# Reshaping a nanobody against a ribosomal protein domain

We began with a nanobody that lay across a mostly helical face of its target, holding on mainly through its CDR2 and CDR3 loops. The target was a ribosomal protein eL8/eL30/eS12/Gadd45 domain-containing protein from Lactobacillaceae. However plausible they seem, the structures and binding effects here were all computed, not measured.

The target sequence: MTPEQQLLNLLGLAQRAGQLVTGEPMVLAAIKAGNIRFLWVANDMGASSKKKLTDKASFYHVPVSTAFNVAELSQATGRQRSALGVSNAGFAKKMQTLLDKMK

The starting nanobody: EVQLVESGGGLVQPGGSLRLSCAASGFTFDEYGMSWVRQAPGKGLEWVADIWLDGENTYYVDSVKGRFTISRDNAKKSLYLQMNSLRAEDTAVYYCARIGEYSAGQPEIDHRGQGTLVTVSS

Numbering runs sequentially along each chain, without an antibody scheme. In the binder's CDR2, Trp52 rested on the target's Gln6, Asn9, Leu10 and Leu13. The binder's Asp54 and Glu56 formed salt bridges with target Lys94, and its Asn57 lay against target Phe91.

The target's Arg16 paired with binder Asp50, hydrogen-bonded to binder Gln106 and was flanked by binder Trp47, Tyr59 and Pro107. In CDR3, Tyr102 covered the target's Asn9, Gly12 and Leu13, while binder residues 103 to 105 hydrogen-bonded to target Gln75 and Ala76. Each design was built from the best one so far, which we will call the parent, and compared with it.

## 1. Glutamate 31 to tryptophan

The first design changed glutamate 31 to tryptophan in CDR1, and it was predicted to bind worse. Glu31 had only grazed the target's Met1, yet with tryptophan there, the binder could not be placed reliably. So faint a contact does not explain the loss. The starting design remained the parent.

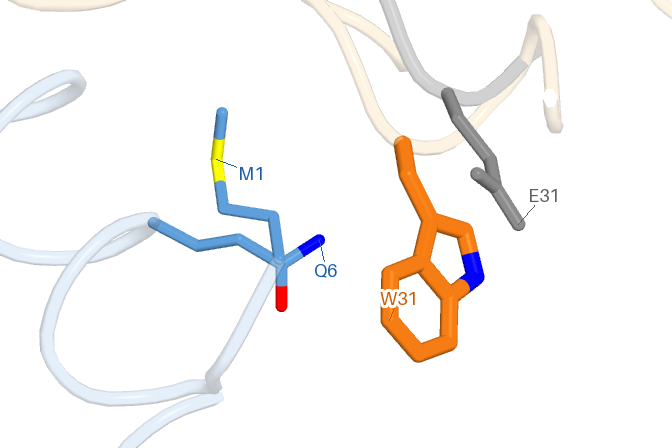
Glutamate 31 to tryptophan is shown with the old side chain in gray, the new one in orange and the target's Met1 and Gln6 in blue. In every panel, a dashed line is a polar contact in that particular model; the text counts only contacts that most of the models share.

## 2. Tyrosine 32 to tryptophan and glutamate 101 to lysine

Changing tyrosine 32 to tryptophan in CDR1 and glutamate 101 to lysine in CDR3 was predicted to be strongly beneficial. Tyr32 had made no lasting contact, whereas Trp32 settled against the target's Met1, and binder Glu31 gained a hydrogen bond to that methionine's backbone. The binder's Lys101 brushed target Gln5 and Asn9, as the glutamate had, and also reached target Gln75.

An aromatic ring is a good partner for methionine, but the charge reversal may have mattered too, and this design could not separate them. Both substitutions were carried forward.

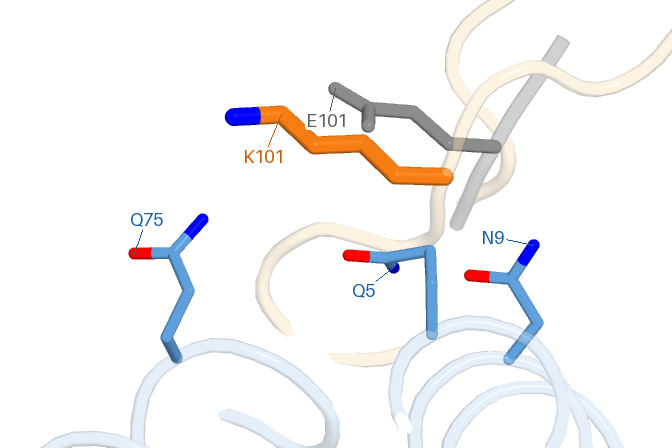
Glutamate 101 to lysine is shown beside the target's Gln5, Asn9 and Gln75.

## 3. Glycine 100 to valine

In CDR3, glycine 100 to valine was predicted to be deleterious. The glycine backbone had hydrogen-bonded to the target's Asn9, while valine only skimmed that residue and target Met1. Binder Tyr102 picked up a backbone bond to Asn9, but the CDR1 contacts with Met1 disappeared, as did the packing of binder Glu56 against target Lys94. A branched residue may have restricted the loop's shape, and the glycine stayed.

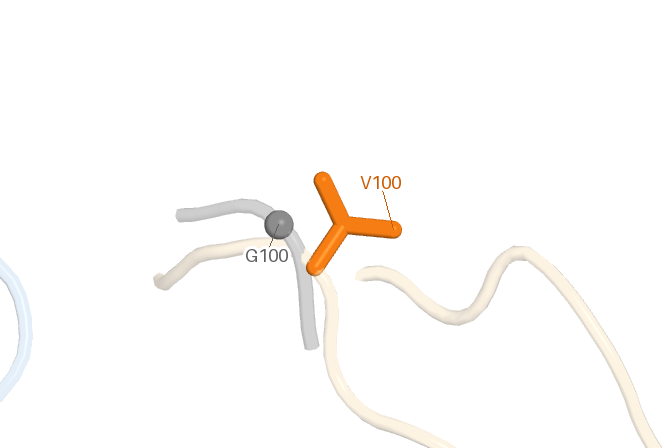
Glycine 100 to valine is shown with no target residue near enough to draw.

## 4. Leucine 53 to lysine

With leucine 53 changed to lysine in CDR2, the design was predicted to bind far worse. Leu53 had leaned on the target's Gln6, and the variant found no dependable binding position. One possible reason is that a flexible, charged chain was a poor substitute for a compact nonpolar one, especially in a loop that also faced the target's positive Lys94.

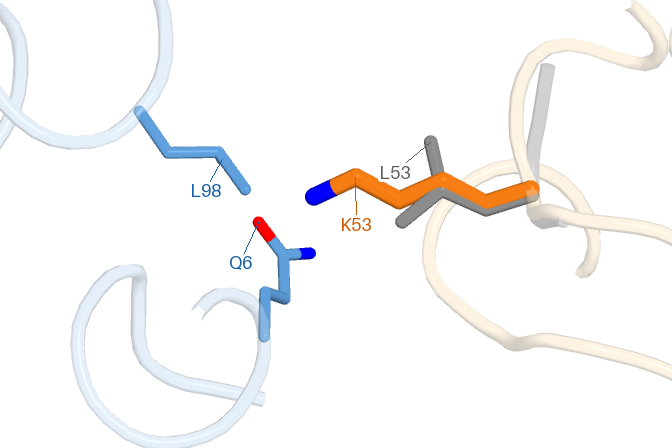
Leucine 53 to lysine is shown near target Gln6 and Leu98, with the variant laid onto the parent's pose.

## 5. Tryptophan 32 to methionine

Back in CDR1, tryptophan 32 to methionine was predicted to be deleterious. Unlike the tryptophan, Met32 kept no steady hold on the target's Met1. Binder Glu31 lost its bond to that residue's backbone, and binder Glu56 lost its packing and salt bridge with target Lys94. Being hydrophobic was apparently not enough here, and a flat ring may offer a better resting surface. Trp32 was retained.

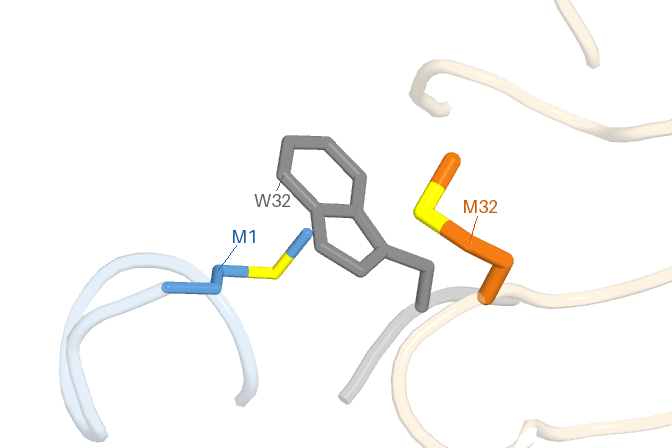
Tryptophan 32 to methionine is shown next to the target's Met1.

## 6. Threonine 58 to valine and glycine 105 to alanine

This design combined threonine 58 to valine in CDR2 with glycine 105 to alanine in CDR3, and was predicted to bind worse. Binder position 58 stayed in marginal contact with the target's Ala17. The new alanine kept the backbone hydrogen bond with target Ala76 and added packing against target Gln15.

Elsewhere, binder Tyr102 gained a backbone bond to target Asn9, and binder Glu31 lost its bond to target Met1. These exchanges do not clearly explain the result, and neither substitution can be singled out. Both were dropped.

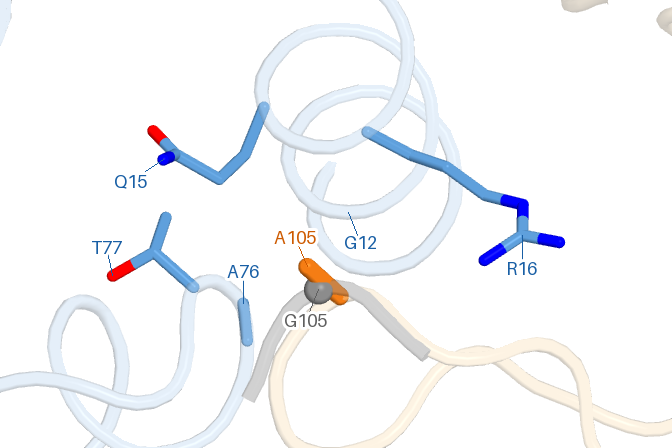
Glycine 105 to alanine is shown among the target's Gly12, Gln15, Arg16, Ala76 and Thr77.

## 7. Aspartate 50 to glutamine

Aspartate 50 to glutamine, in CDR2, was predicted to be strongly deleterious. Asp50 had formed a salt bridge with the target's Arg16, and without it no convincing complex emerged. Glutamine can form hydrogen bonds, but it is longer and uncharged, which suggests that the arginine needed a well-placed negative partner.

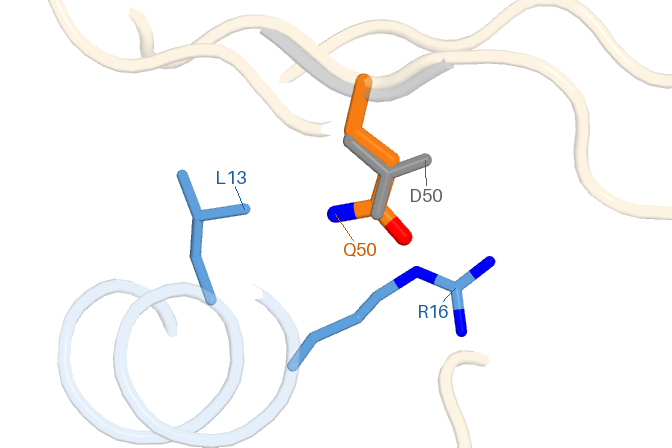
Aspartate 50 to glutamine is shown near target Leu13 and Arg16, with the variant superimposed on the parent's pose.

## 8. Proline 107 to glycine

When proline 107 was changed to glycine in CDR3, the nanobody was predicted to bind much worse. The proline ring had sat against the target's Arg16, and the variant's placement was uncertain. Glycine removes both the ring's surface and its restraint on the backbone, and either loss could have mattered.

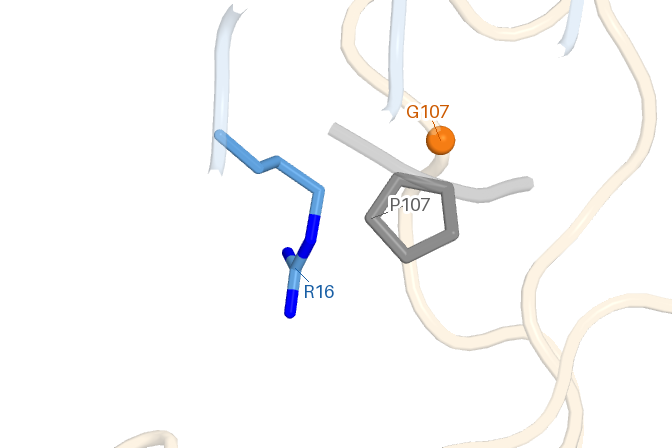
Proline 107 to glycine is shown beside the target's Arg16.

## 9. Glycine 105 to arginine

Glycine 105 to arginine gave a design predicted to bind far worse. This binder position traded its backbone hydrogen bond with target Ala76 for one to target Arg16. The binder also lost the bonds from Glu31 to target Met1 and from Gly100 to target Asn9, along with Glu56's packing against target Lys94. Such scattered losses suggest that the long, charged side chain shifted how the whole binder sat.

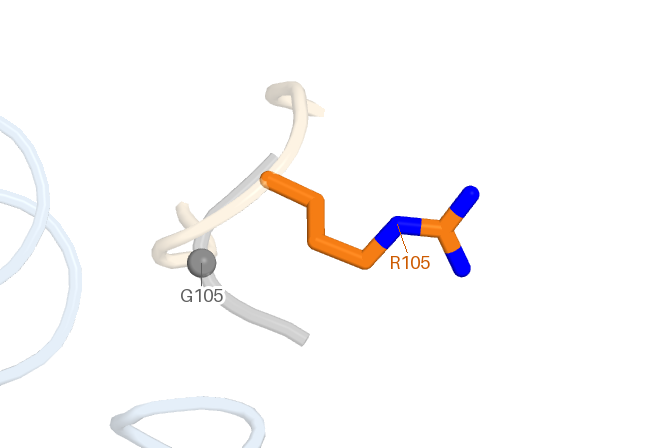
Glycine 105 to arginine is shown with the parent laid onto the new pose and no target residue close enough to draw.

## 10. Tyrosine 102 to tryptophan

The substitution of tyrosine 102 to tryptophan in CDR3 was predicted to be highly deleterious. Tyr102 had lain over the target's Asn9, Gly12 and Leu13, and the variant had no trustworthy binding mode. A glycine in a helix leaves a shallow hollow, and the tyrosine may have fitted this one in a way the larger ring system could not.

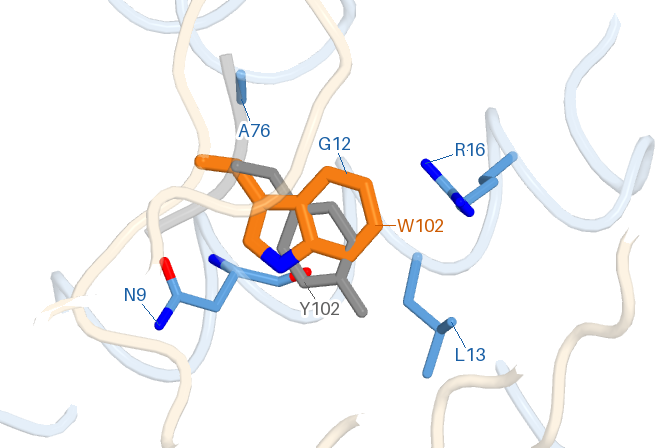
Tyrosine 102 to tryptophan is shown with the target's Asn9, Gly12, Leu13, Arg16 and Ala76.

## 11. Tyrosine 102 to serine

At the same position, tyrosine 102 to serine was also predicted to bind far worse. The binder again could not be positioned with confidence. Serine keeps a hydroxyl group but has neither the reach nor the ring, so it probably could not cover the target helix around Gly12.

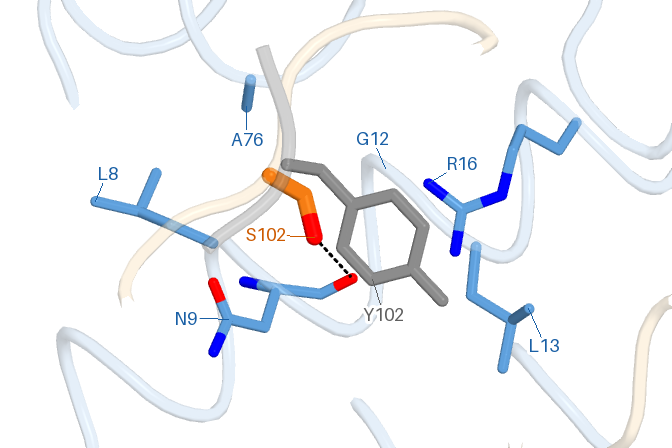
Tyrosine 102 to serine is shown with the target's Leu8, Asn9, Gly12, Leu13, Arg16 and Ala76.

## 12. Isoleucine 99 to tyrosine and alanine 104 to histidine

Together in CDR3, isoleucine 99 to tyrosine and alanine 104 to histidine were predicted to be strongly deleterious. Ile99 had grazed the target's Met1, and the tyrosine added only glancing contacts with target Asn9 and Leu13. Binder Ala104 had shared a backbone hydrogen bond with target Gln75, whereas the histidine merely brushed target Gln75 and Gly78.

The binder's Ser103, Gly105 and Glu31 lost their hydrogen bonds too, although its Tyr102 gained contacts with target Asn9 and Arg16. The loosened loop tip plausibly explains the outcome, but either substitution could have caused it.

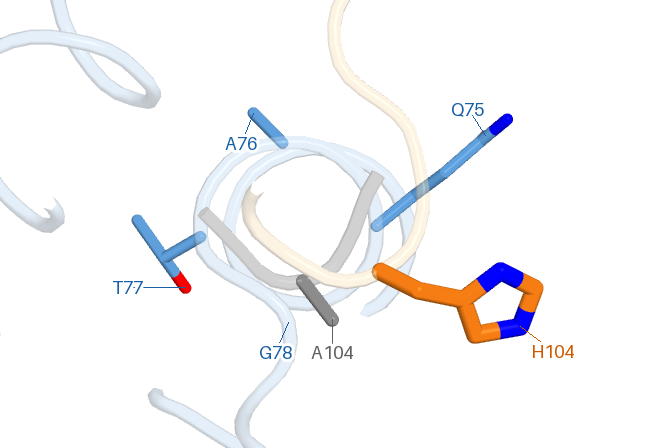
Alanine 104 to histidine is shown beside the target's Gln75, Ala76, Thr77 and Gly78.

## 13. Tyrosine 102 to glutamine and serine 103 to phenylalanine

A design pairing tyrosine 102 to glutamine with serine 103 to phenylalanine was predicted to bind much worse. It gave up both the ring that covered the target helix and the serine that hydrogen-bonded to target Gln75, and no reliable complex was found. A ring placed one residue along apparently did not compensate, though the two effects cannot be separated.

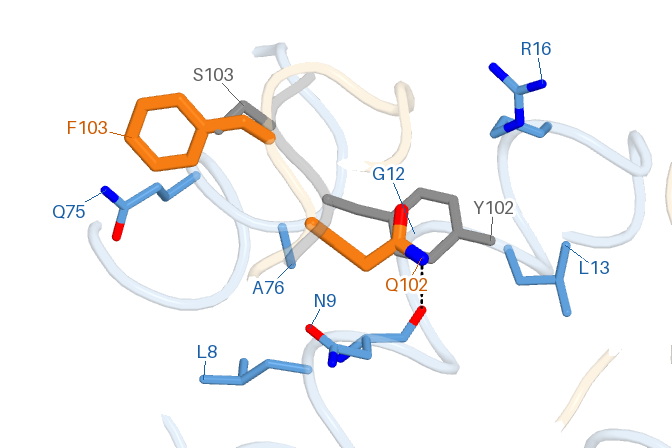
Tyrosine 102 to glutamine and serine 103 to phenylalanine are shown with target residues including Asn9, Gly12, Leu13 and Gln75.

## 14. Proline 107 to tryptophan

Proline 107 to tryptophan was predicted to be severely deleterious. Where the proline had nestled against the target's Arg16, tryptophan left the binder without a well-defined position. Since glycine had also fared badly, proline's compact shape and constrained backbone probably counted for more than size alone.

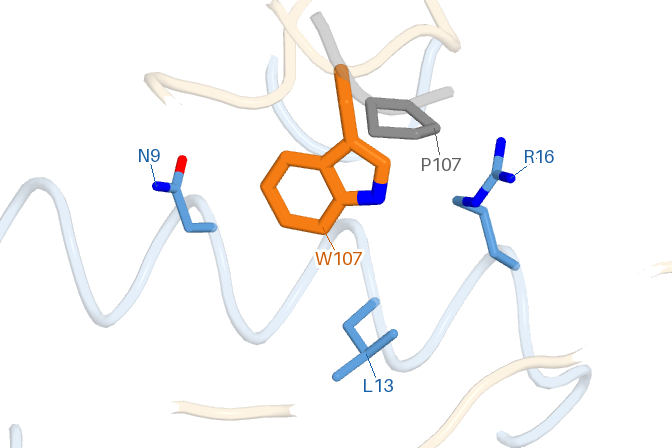
Proline 107 to tryptophan is shown near the target's Asn9, Leu13 and Arg16.

## 15. Tyrosine 102 to alanine

With tyrosine 102 changed to alanine, the nanobody was predicted to bind far worse. Its placement was again unresolved, and a methyl group presumably could not replace the ring over target Asn9, Gly12 and Leu13. Larger, smaller and polar replacements now all pointed to a close fit for tyrosine. Design 2 was still the parent.

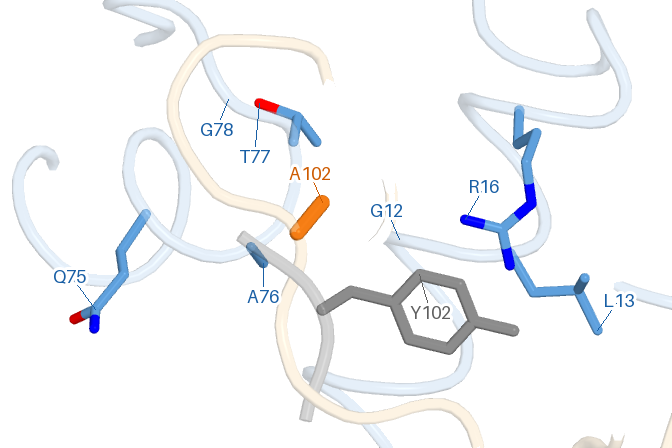
Tyrosine 102 to alanine is shown with target residues including Gly12, Leu13, Arg16 and Ala76.

## 16. Glycine 33 to glutamine

In CDR1, glycine 33 to glutamine was predicted to be beneficial. The glycine had made no steady contact, while glutamine lightly touched the target's Asn9 and Leu13. Binder Tyr102 gained a hydrogen bond to the backbone of target Leu13 and packing against target Arg16, and binder Asn57 gained a hydrogen bond to target Lys94.

In exchange, the bonds from binder Glu31 to target Met1 and from binder Gly105 to target Ala76 were lost. The glutamine may have helped indirectly, by adjusting how other residues were seated. This design became the parent.

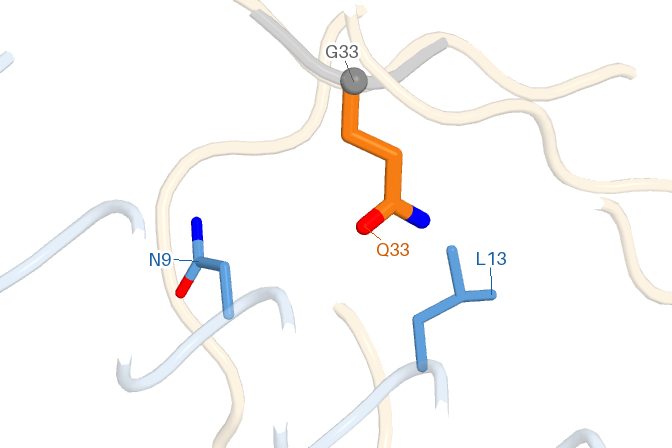
Glycine 33 to glutamine is shown beside the target's Asn9 and Leu13.

## 17. Asparagine 57 to leucine

Changing asparagine 57 to leucine in CDR2 gave a design predicted to bind better. Both side chains lay against the target's Phe91 and Lys94, but leucine gave up the hydrogen bond to the lysine. A nonpolar group probably suited the phenyl ring and the lysine's hydrocarbon stem, while binder Asp54 and Glu56 still satisfied its charge. Leu57 was carried forward.

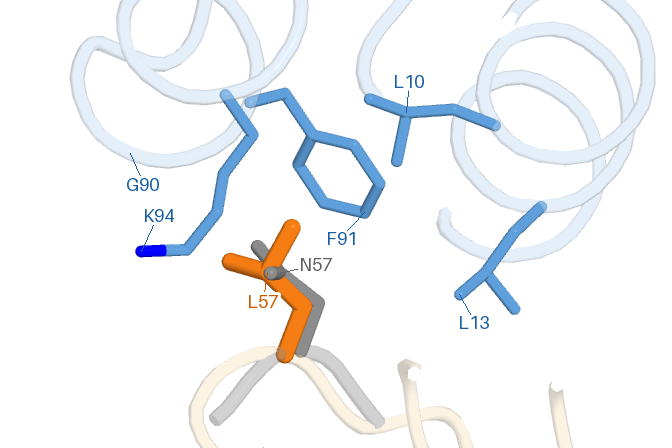
Asparagine 57 to leucine is shown among the target's Leu10, Leu13, Gly90, Phe91 and Lys94.

## 18. Tryptophan 32 to tyrosine

Tryptophan 32 to tyrosine, which restored the original CDR1 residue, was predicted to be neutral. Tyrosine now rested on the target's Met1 as tryptophan had, so either ring seemed to serve. This hints that binder Lys101 contributed to the gain in design 2, although the intervening substitutions leave that uncertain. The parent was kept.

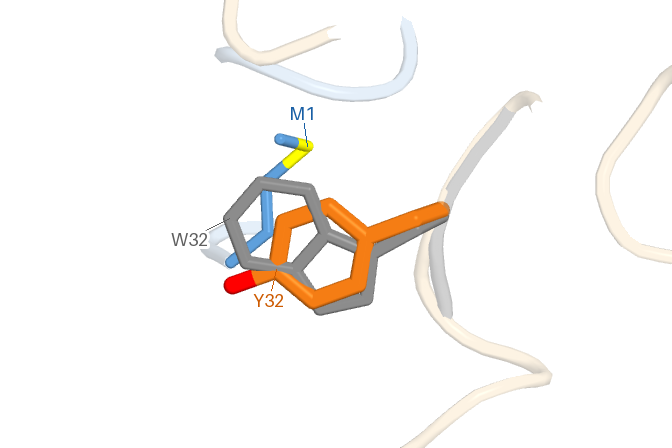
Tryptophan 32 to tyrosine is shown next to the target's Met1.

## What this target wants from a binder

The best design overall was design 17, which carried Trp32, Gln33, Leu57 and Lys101. It was predicted to bind far better than the start, with a confidently modelled interface.

Its sequence: EVQLVESGGGLVQPGGSLRLSCAASGFTFDEWQMSWVRQAPGKGLEWVADIWLDGELTYYVDSVKGRFTISRDNAKKSLYLQMNSLRAEDTAVYYCARIGKYSAGQPEIDHRGQGTLVTVSS

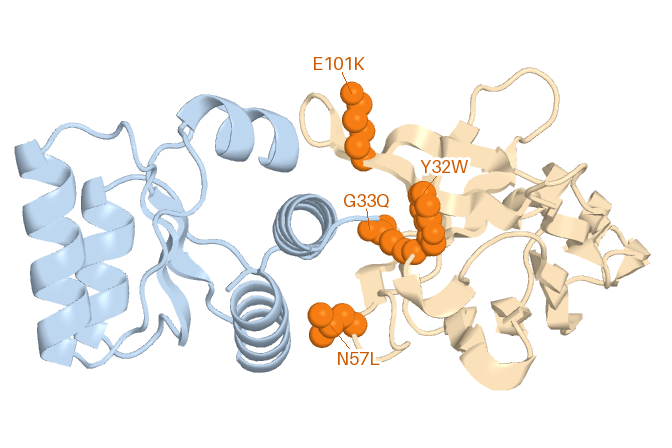
The whole final complex is shown with the target in pale blue, the binder in pale orange and the side chains that differ from the start as orange spheres.

The predictions favored aromatic cover for the target helix around Asn9, Gly12 and Leu13, supplied by binder Trp52 and, specifically, tyrosine at 102. Around the target's Arg16, they favored an aspartate at binder position 50 and a proline at 107. At target Phe91 and Lys94, they preferred a nonpolar leucine at binder position 57, alongside the acidic Asp54 and Glu56. Those acids and Trp52 were never varied, so their roles were inferred from contacts alone.

Elsewhere on the binder, the predictions favored an aromatic ring at 32 for target Met1, glutamine at 33, and leucine at 53 for target Gln6. They also favored keeping small residues at binder positions 100, 104 and 105, whose backbones ended up bonded to target Asn9 or Gln75. They argued against adding bulk at those CDR3 positions or at 31, putting lysine at 53, removing the charge at 50, or replacing the binder's Tyr102 or Pro107.